Q: How does a protein grip a site where arginines and lysines sit among small polar groups, hydrophobic side chains and exposed backbone? The target is a BadM/Rrf2 family transcriptional regulator from Candidatus Kryptonia, paired with an 81-residue minibinder.

Target: MSGMVDISKSLGYAIHALIYMGIKGDKKLVRASEVARECGLSVSYMMKILQALRRAGIVDSTIGVKGGYVLARPLSKITLYDVIVAIEPARDEICYLSTAIGCRFKKNCLVRNLFGEVNEKVKISLKSVNLQAVVDSIGDKICIFFPHKI

Starting binder: MNLDALVEAIREEFPLDDDQAESVREAFREAIEENPGDTETALRKGHQGMMYRIGGAAPDKIDPEWEARYVARYRAIAEAQ

The predicted pose of the binder on its target:
């Protein structure tokens, strides 16, 4: 997708994984291999995504004989902003040069301040959309995205 | 082989907490003890143990191409010490 807010592969897969887990059930433990299969992704890549979500407190995990993952909270309490920050925390940065040696404007940079205001509006918008709203917007089409479990 | 360096690299790749990192360390330690003198097999078995303990993935669910990439990285870490 091309636009003002670009969606990386990892972000897209994280959203799909979380929606699958929500449909499966808030307290239902799922294995990384199960989620990977439903998303068409290698288990290793899916496990990296799930561990990043775990570090961010979006999912919980169980170690040992029945290793696996569960939502830490319902989809209605998980925003697009939460997922973005969990998967791509560097995306909060607006200007690489404002923190690098050589930027003469630093904290008084007019351009950084201008785009900072825009970035805050984008963050507010992302925080206003939860994953349950995404599921609701899909409606009857949910079975197209997850045919094996619905 | 430097198990500390290996586990730290894995913690960065798969963000692990302390309990998960210790479980991963145990998986690799067991694999090394079971395969003395066979670094390649020990690293492969350790990776399989990690995938099972953390992700619940049985060995037959692990993509062989991805497994080989990780084993190559582990070997590079071991040889750098």
């Amino acid at each position: 997708m091309s636009g003002m807010v670009d969606i990386s592969k990892s972000l897209g897969y994280a959203i799909h994984a979380l929606i699958y887990m929500g449909i499966k059930g808030d307290k239902k433990l799922v294995r990384a291999s199960e989620v990977a299969r439903e998303c068409g992704l290698s288990v290793s890549y899916m496990m990296k995504i799930l561990q990043a979500l775990r570090r961010a407190g979006i999912v919980d995990s169980t170690i040992g004989v029945k290793g696996g993952y569960v939502l830490a909270r319902p989809l209605s309490k998980i925003t697009l902003y939460d997922v973005i920050v969990a998967i791509e925390p560097a995306r909060d940065e607006i200007c690489y040069l404002s923190t690098a040696i050589g930027c003469r404007f630093k904290k008084n940079c007019l351009v950084r301040n201008l785009f900072g205001e825009v970035n805050e509006k984008v963050k507010i918008s992302l925080k206003s959309v939860n994953l349950q709203a995404v599921v609701d917007s899909i409606g009857d089409k949910i079975c197209i995205f997850f045919p094996h479990k619905i | 082989m430097n198990l500390d360096a290996l586990v730290e690299a894995i913690r960065e790749e798969f963000p692990l907490d302390d309990d998960q990192a210790e479980s991963v360390r145990e998986a690799f330690r067991e694999a090394i003890e079971e395969n003395p003198g066979d670094t390649e097999t020990a690293l492969r078995k350790g990776h399989q143990g990690m995938m099972y303990r953390i992700g619940g993935a049985a060995p037959d669910k692990i993509d062989p191409e991805w497994e080989a990439r990780y084993v190559a990285r582990y070997r590079a870490i071991a040889e750098a010490q």

A: The binder must repay the cost of stripping water from polar groups while fitting the nonpolar ones. All structures and binding outcomes here come from computation, not experiment.

Q: With the starting binder as the parent sequence, what do p.Gln20Asp in helix 2, p.Met51Phe in helix 3 and the loop change p.Gly56Thr do together?

A: The modelled interaction gets weaker. Neither binder is placed reliably on the target, so contacts cannot explain the difference.

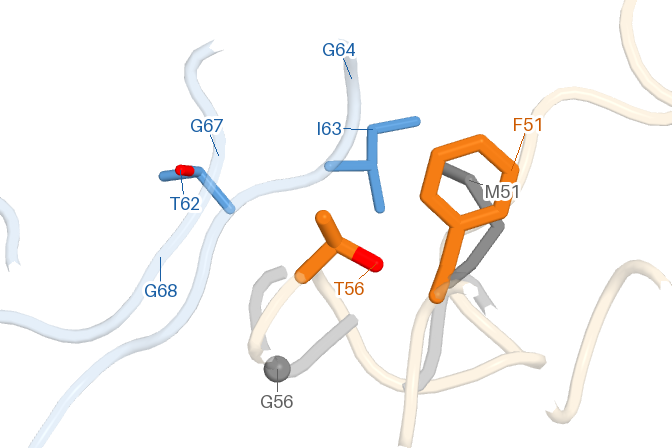
Changes p.Gly56Thr and p.Met51Phe with target Ile63, Gly64 and Gly67; old side chains are gray, new ones orange and target residues blue. These views use one predicted model apiece and draw its polar contacts as dashes; some don't hold up in repeat predictions, and the text doesn't count them.

Q: What about reversing a loop charge with p.Lys61Glu?

A: The modelled interaction gets much stronger, and this mutant becomes the parent sequence. The binder now has a defined placement, with Glu61 forming a salt bridge to target Arg31 and a hydrogen bond to target Ser33. A carboxylate plausibly suits a positive patch that would repel lysine.

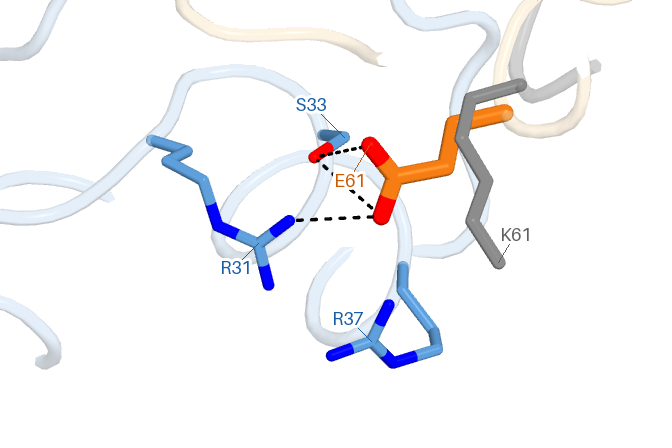
Change p.Lys61Glu with target Arg31, Ser33 and Arg37.

Q: And another acid in that loop, p.Gly56Glu?

A: This makes the modelled interaction far weaker. Gly56 lightly brushes target Arg31, Ser33, Lys66 and Gly67, whereas the mutant has no dependable placement. Despite the positive neighbors, there may be no room for glutamate.

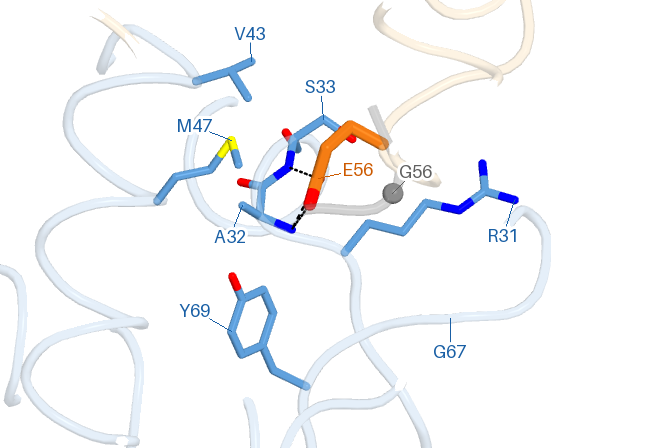
Change p.Gly56Glu with target Arg31, Ser33 and Gly67.

Q: How does the smaller, neutral p.Gly56Asn fare?

A: Again the modelled interaction is much weaker, and the docking becomes uncertain. That points toward glycine's size or backbone freedom as the important property.

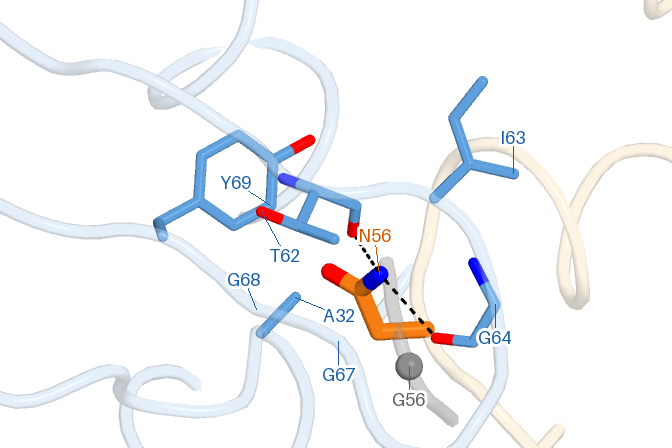
Change p.Gly56Asn with target Ala32, Gly67 and Tyr69.

Q: What happens with p.Asp19Glu, p.Glu61Lys and p.Tyr70Gln?

A: The modelled interaction weakens sharply, leaving no trustworthy arrangement. In the parent sequence, Asp19 grazes target Ile63, and Tyr70 in helix 4 rests against target Ser44. Giving up the Glu61 salt bridge probably matters, though the other changes may contribute.

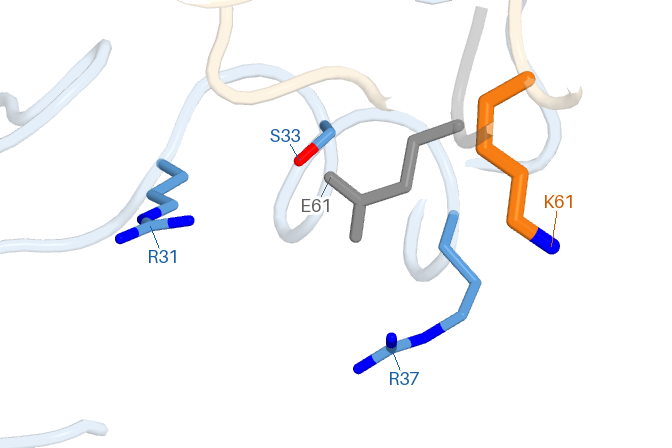
Change p.Glu61Lys with target Arg31, Ser33 and Arg37.

Q: What does a positive charge do in p.Gly56Lys?

A: It gives a far weaker modelled interaction, with no settled placement. Acidic, neutral and basic replacements all fare badly, suggesting that the loop's close approach to the target depends on glycine.

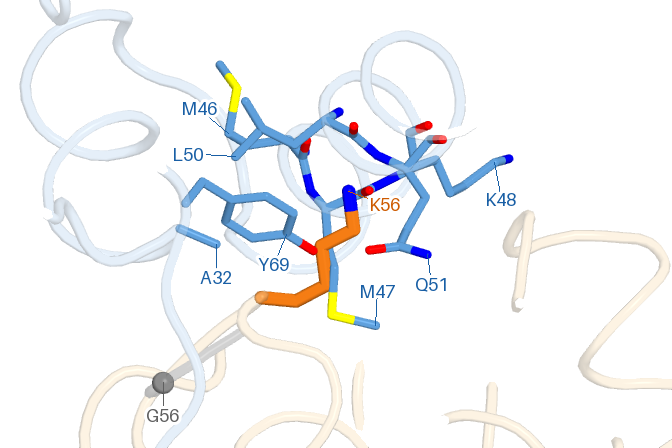
Change p.Gly56Lys, overlaid on the parent sequence's pose, with target Met47, Gln51 and Tyr69.

Q: And the loop changes p.Leu16Asn, p.Gly56Asn and p.Glu61Gly?

A: The modelled interaction gets much weaker, and the binder's position is unresolved. Leu16 only skims target Gln51 beforehand. The Gly56 change is damaging even alone and the Glu61 carboxylate is gone, so this says little about Leu16.

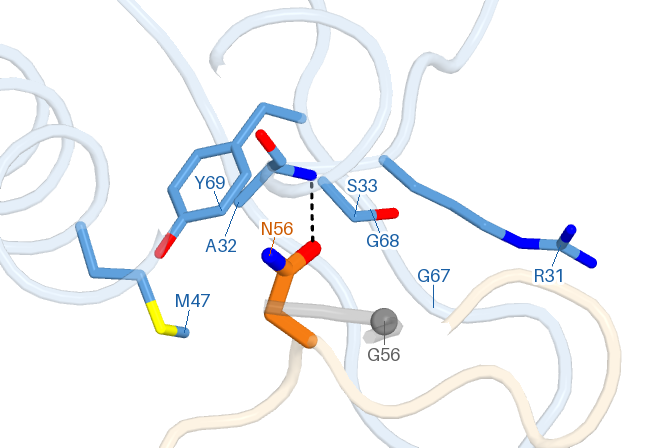
Change p.Gly56Asn with target Arg31, Ala32 and Ser33.

Q: In helix 3, what comes of p.Met51Leu, p.Tyr52Ala and p.Ile54Met?

A: A much weaker modelled interaction, without reliable docking. In the parent sequence, Met51 lies against target Val43, Ser44 and Met47, Tyr52 against target Val65 and Lys66, and Ile54 against target Met47 and Gln51. Reshaping so much surface may spoil the fit, but no single change can be blamed.

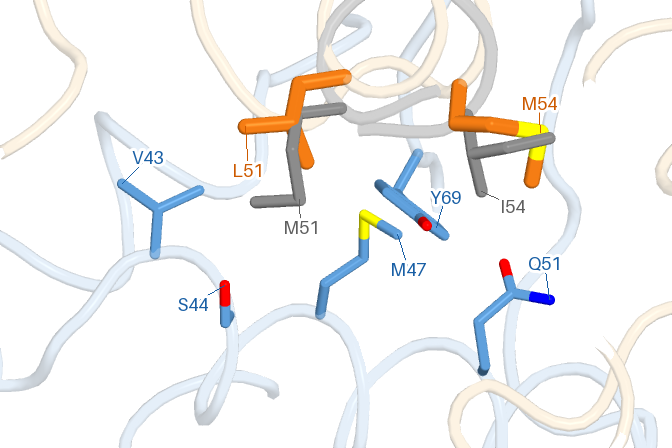
Changes p.Ile54Met and p.Met51Leu with target Val43, Met47 and Gln51.

Q: What about p.Trp66Glu in helix 4?

A: The modelled interaction gets stronger, and the change joins the parent sequence. Tryptophan leans on target Ser42, while glutamate hydrogen-bonds to target Ser42 and Ser44, whose hydroxyls plausibly favor a polar partner. Elsewhere, binder Leu16 settles against target Gln51, and the backbone of binder Gly55 and Gly56 takes over from Glu61 in bonding to target Ser33.

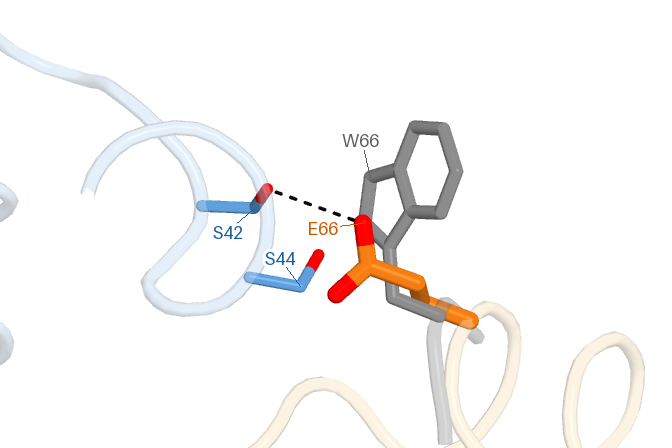
Change p.Trp66Glu with target Ser42 and Ser44.

Q: How does p.Arg53Leu in helix 3 compare?

A: Its modelled interaction is weaker. Arg53 makes a backbone hydrogen bond with target Gly67; leucine instead touches target Ile63, and binder Leu16 loses its packing with target Gln51. The new hydrophobic contact apparently does not compensate.

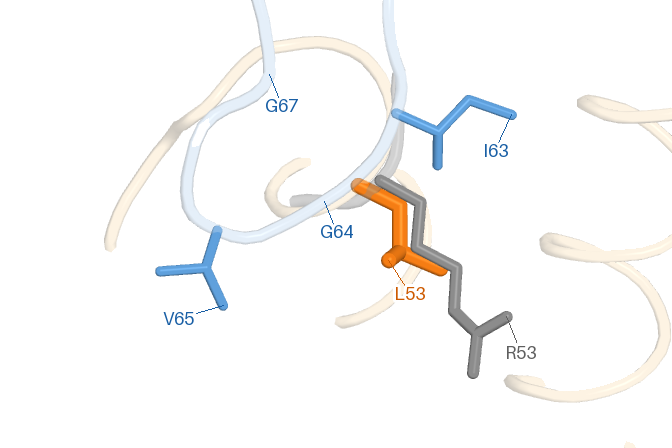
Change p.Arg53Leu with target Ile63 and Gly67.

Q: And p.Phe14Val, in the loop after helix 1?

A: That weakens the modelled interaction. Phenylalanine covers target Ser44, Met47 and Lys48, while valine trades target Ser44 for Gln51. Binder Glu13 and Leu16 also lose packing, so the broad ring may help seat this whole stretch.

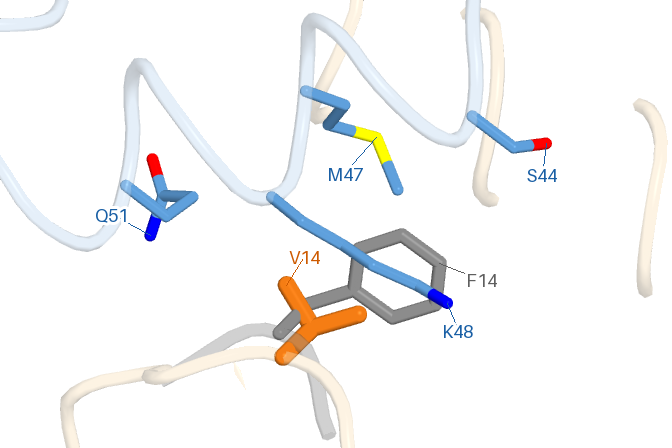
Change p.Phe14Val with target Ser44, Met47, Lys48 and Gln51.

Q: What does p.Asp17Phe do in the same loop?

A: The modelled interaction becomes far weaker. Aspartate's salt bridge to target Arg54 gives way to a ring lying against target Arg54 and Arg55. Binder Asp19 picks up the bridge, but Gln20 loses its hydrogen bond to that arginine, and Pro15 and Leu16 lose packing with target Gln51. The bulky ring may be displacing its neighbors.

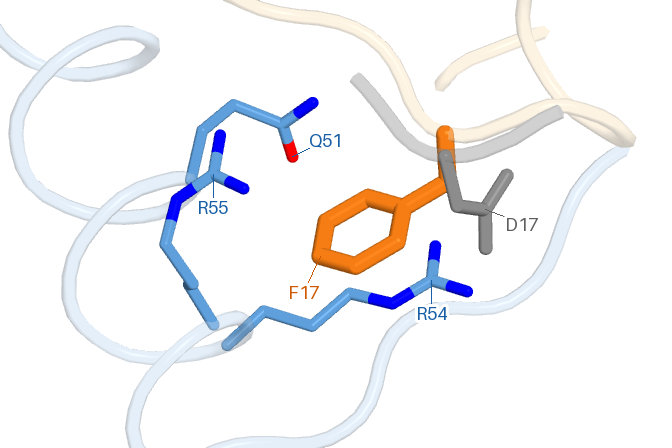
Change p.Asp17Phe with target Gln51, Arg54 and Arg55.

Q: What about combining p.Asp17Ala, p.Met51Leu and p.Ala58Glu?

A: The modelled interaction gets stronger, and all three enter the parent sequence. Ala17 gives up the bridge to target Arg54, and Leu51 keeps only target Met47. Loop position 58, previously without a steady partner, now forms a salt bridge to target Lys66. Binder Met50 also meets target Met47, and Glu61 regains its hydrogen bond to target Ser33. The new charge pair is a plausible contributor, but no mutant isolates it.

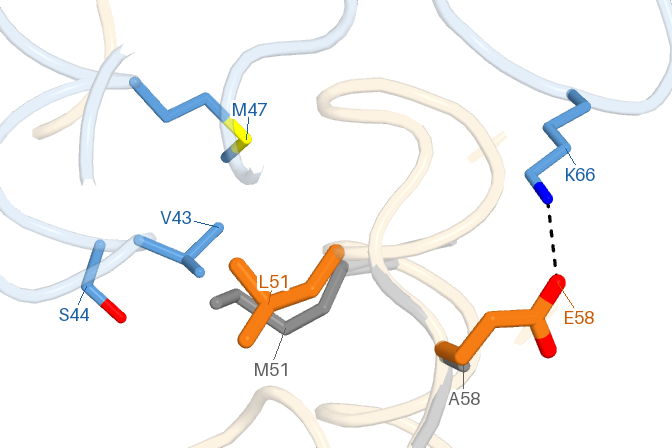
Changes p.Met51Leu and p.Ala58Glu with target Met47 and Lys66.

Q: And p.Asp19Gly in helix 2?

A: The modelled interaction is essentially unchanged, so the parent sequence stays. Aspartate only grazes target Ile63 and glycine has no lasting contact, consistent with a peripheral position.

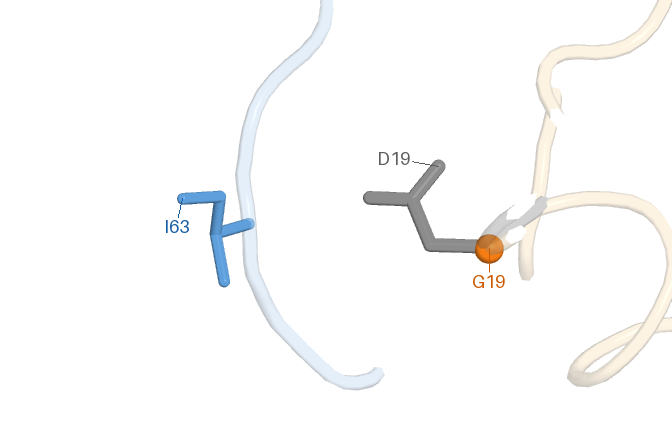
Change p.Asp19Gly with target Ile63.

Q: What follows from p.Ile54Asn in helix 3?

A: A far weaker modelled interaction. The backbone hydrogen bond to target Tyr69 survives, but packing against target Met47 and Gln51 disappears, and binder Leu51 and Tyr52 lose contacts too. A polar amide seems a poor substitute for branched hydrocarbon beside methionine.

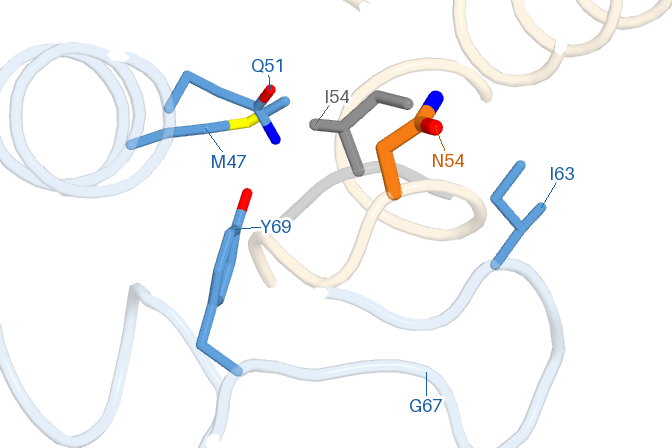
Change p.Ile54Asn with target Met47, Gln51 and Tyr69.

Q: How do p.Pro15Ile, p.Gly55Ser and p.Gly56Arg fare together?

A: The modelled interaction weakens greatly. Ile15 retains proline's backbone bonds to target Gln51 and Arg54, and Ser55 retains glycine's to target Ala32. Arg56 bonds to the backbone of target Gly64 and Val65, but brings its positive charge near target Arg31. Binder Leu16, Leu51 and Tyr52 lose packing. Crowding and repulsion are plausible causes, though the changes are not separated.

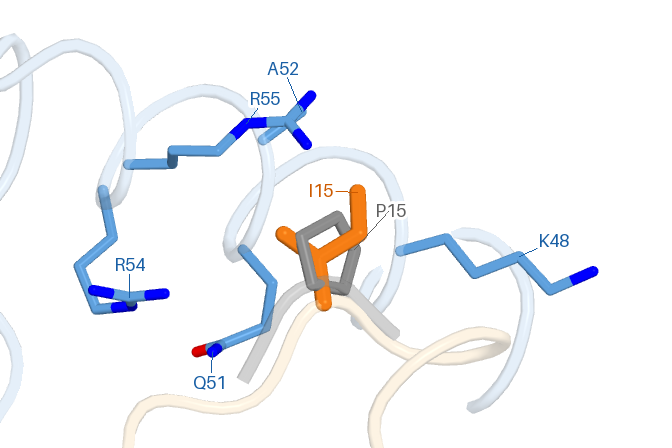
Change p.Pro15Ile with target Gln51, Ala52, Arg54 and Arg55.

Q: What about p.Phe14Tyr, p.Tyr52Val and p.Glu61Lys?

A: This mutant's modelled interaction is much weaker. Tyr14 keeps phenylalanine's contacts, but Val52 loses tyrosine's packing with target Val65 and Lys66 and its backbone bond to target Gly67. Glu61, which in this parent sequence pairs with target Arg37 and Ser33, becomes a lysine with no steady partner. Either loss could matter.

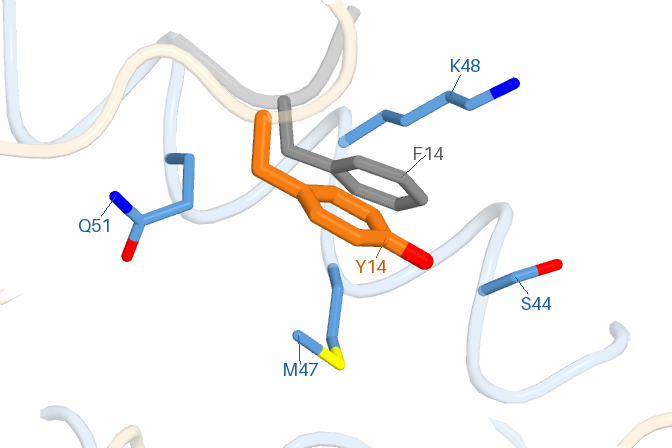
Change p.Phe14Tyr with target Ser44, Met47, Lys48 and Gln51.

Q: And p.Met50Leu in helix 3?

A: The modelled interaction stays about level, and the change is not kept. Both hydrophobic side chains rest against target Met47. Binder Glu61 loses its hydrogen bond to target Ser33, at no evident cost.

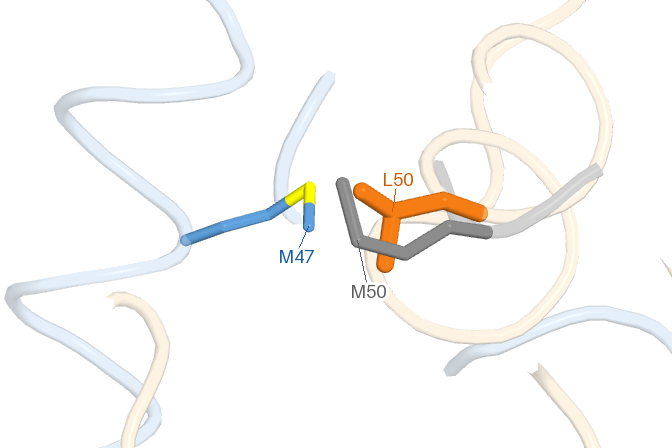
Change p.Met50Leu with target Met47.

Q: Which sequence ranks best overall?

A: The one carrying p.Asp17Ala, p.Met51Leu, p.Ala58Glu, p.Lys61Glu and p.Trp66Glu. Its modelled interaction is far stronger than the starting binder's, and its interface is confidently predicted.

Final binder: MNLDALVEAIREEFPLADDQAESVREAFREAIEENPGDTETALRKGHQGMLYRIGGAEPDEIDPEEEARYVARYRAIAEAQ

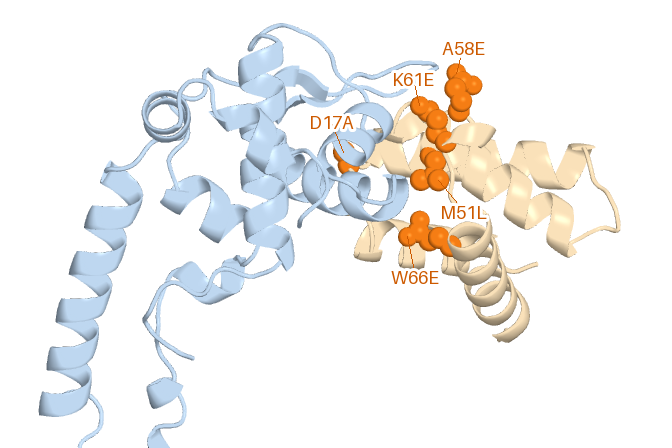
The final complex, with the target pale blue, the binder pale orange and side chains that differ from the start as orange spheres.

Q: What does this target want from a binder?

A: The predictions favor well-placed acids around a hydrophobic center. Binder Glu61, facing target arginines, and Glu66, facing target serines, each have support from a single change. Binder Glu58 and Glu13 pair with target Lys66 and Lys48, respectively, though their separate contributions are unknown.

Around target Met47, the predictions favor an aromatic ring at binder position 14, isoleucine at 54, and either methionine or leucine at 50. Binder Pro15, Leu16 and Gln20 engage target Gln51, while the backbone of binder residues 52 to 55 bonds to target Gly67, Tyr69 and Ala32. The choices to avoid are lysine at 61, a polar amide at 54, leucine at 53, a bulky ring at 17 and replacing the glycine at 56.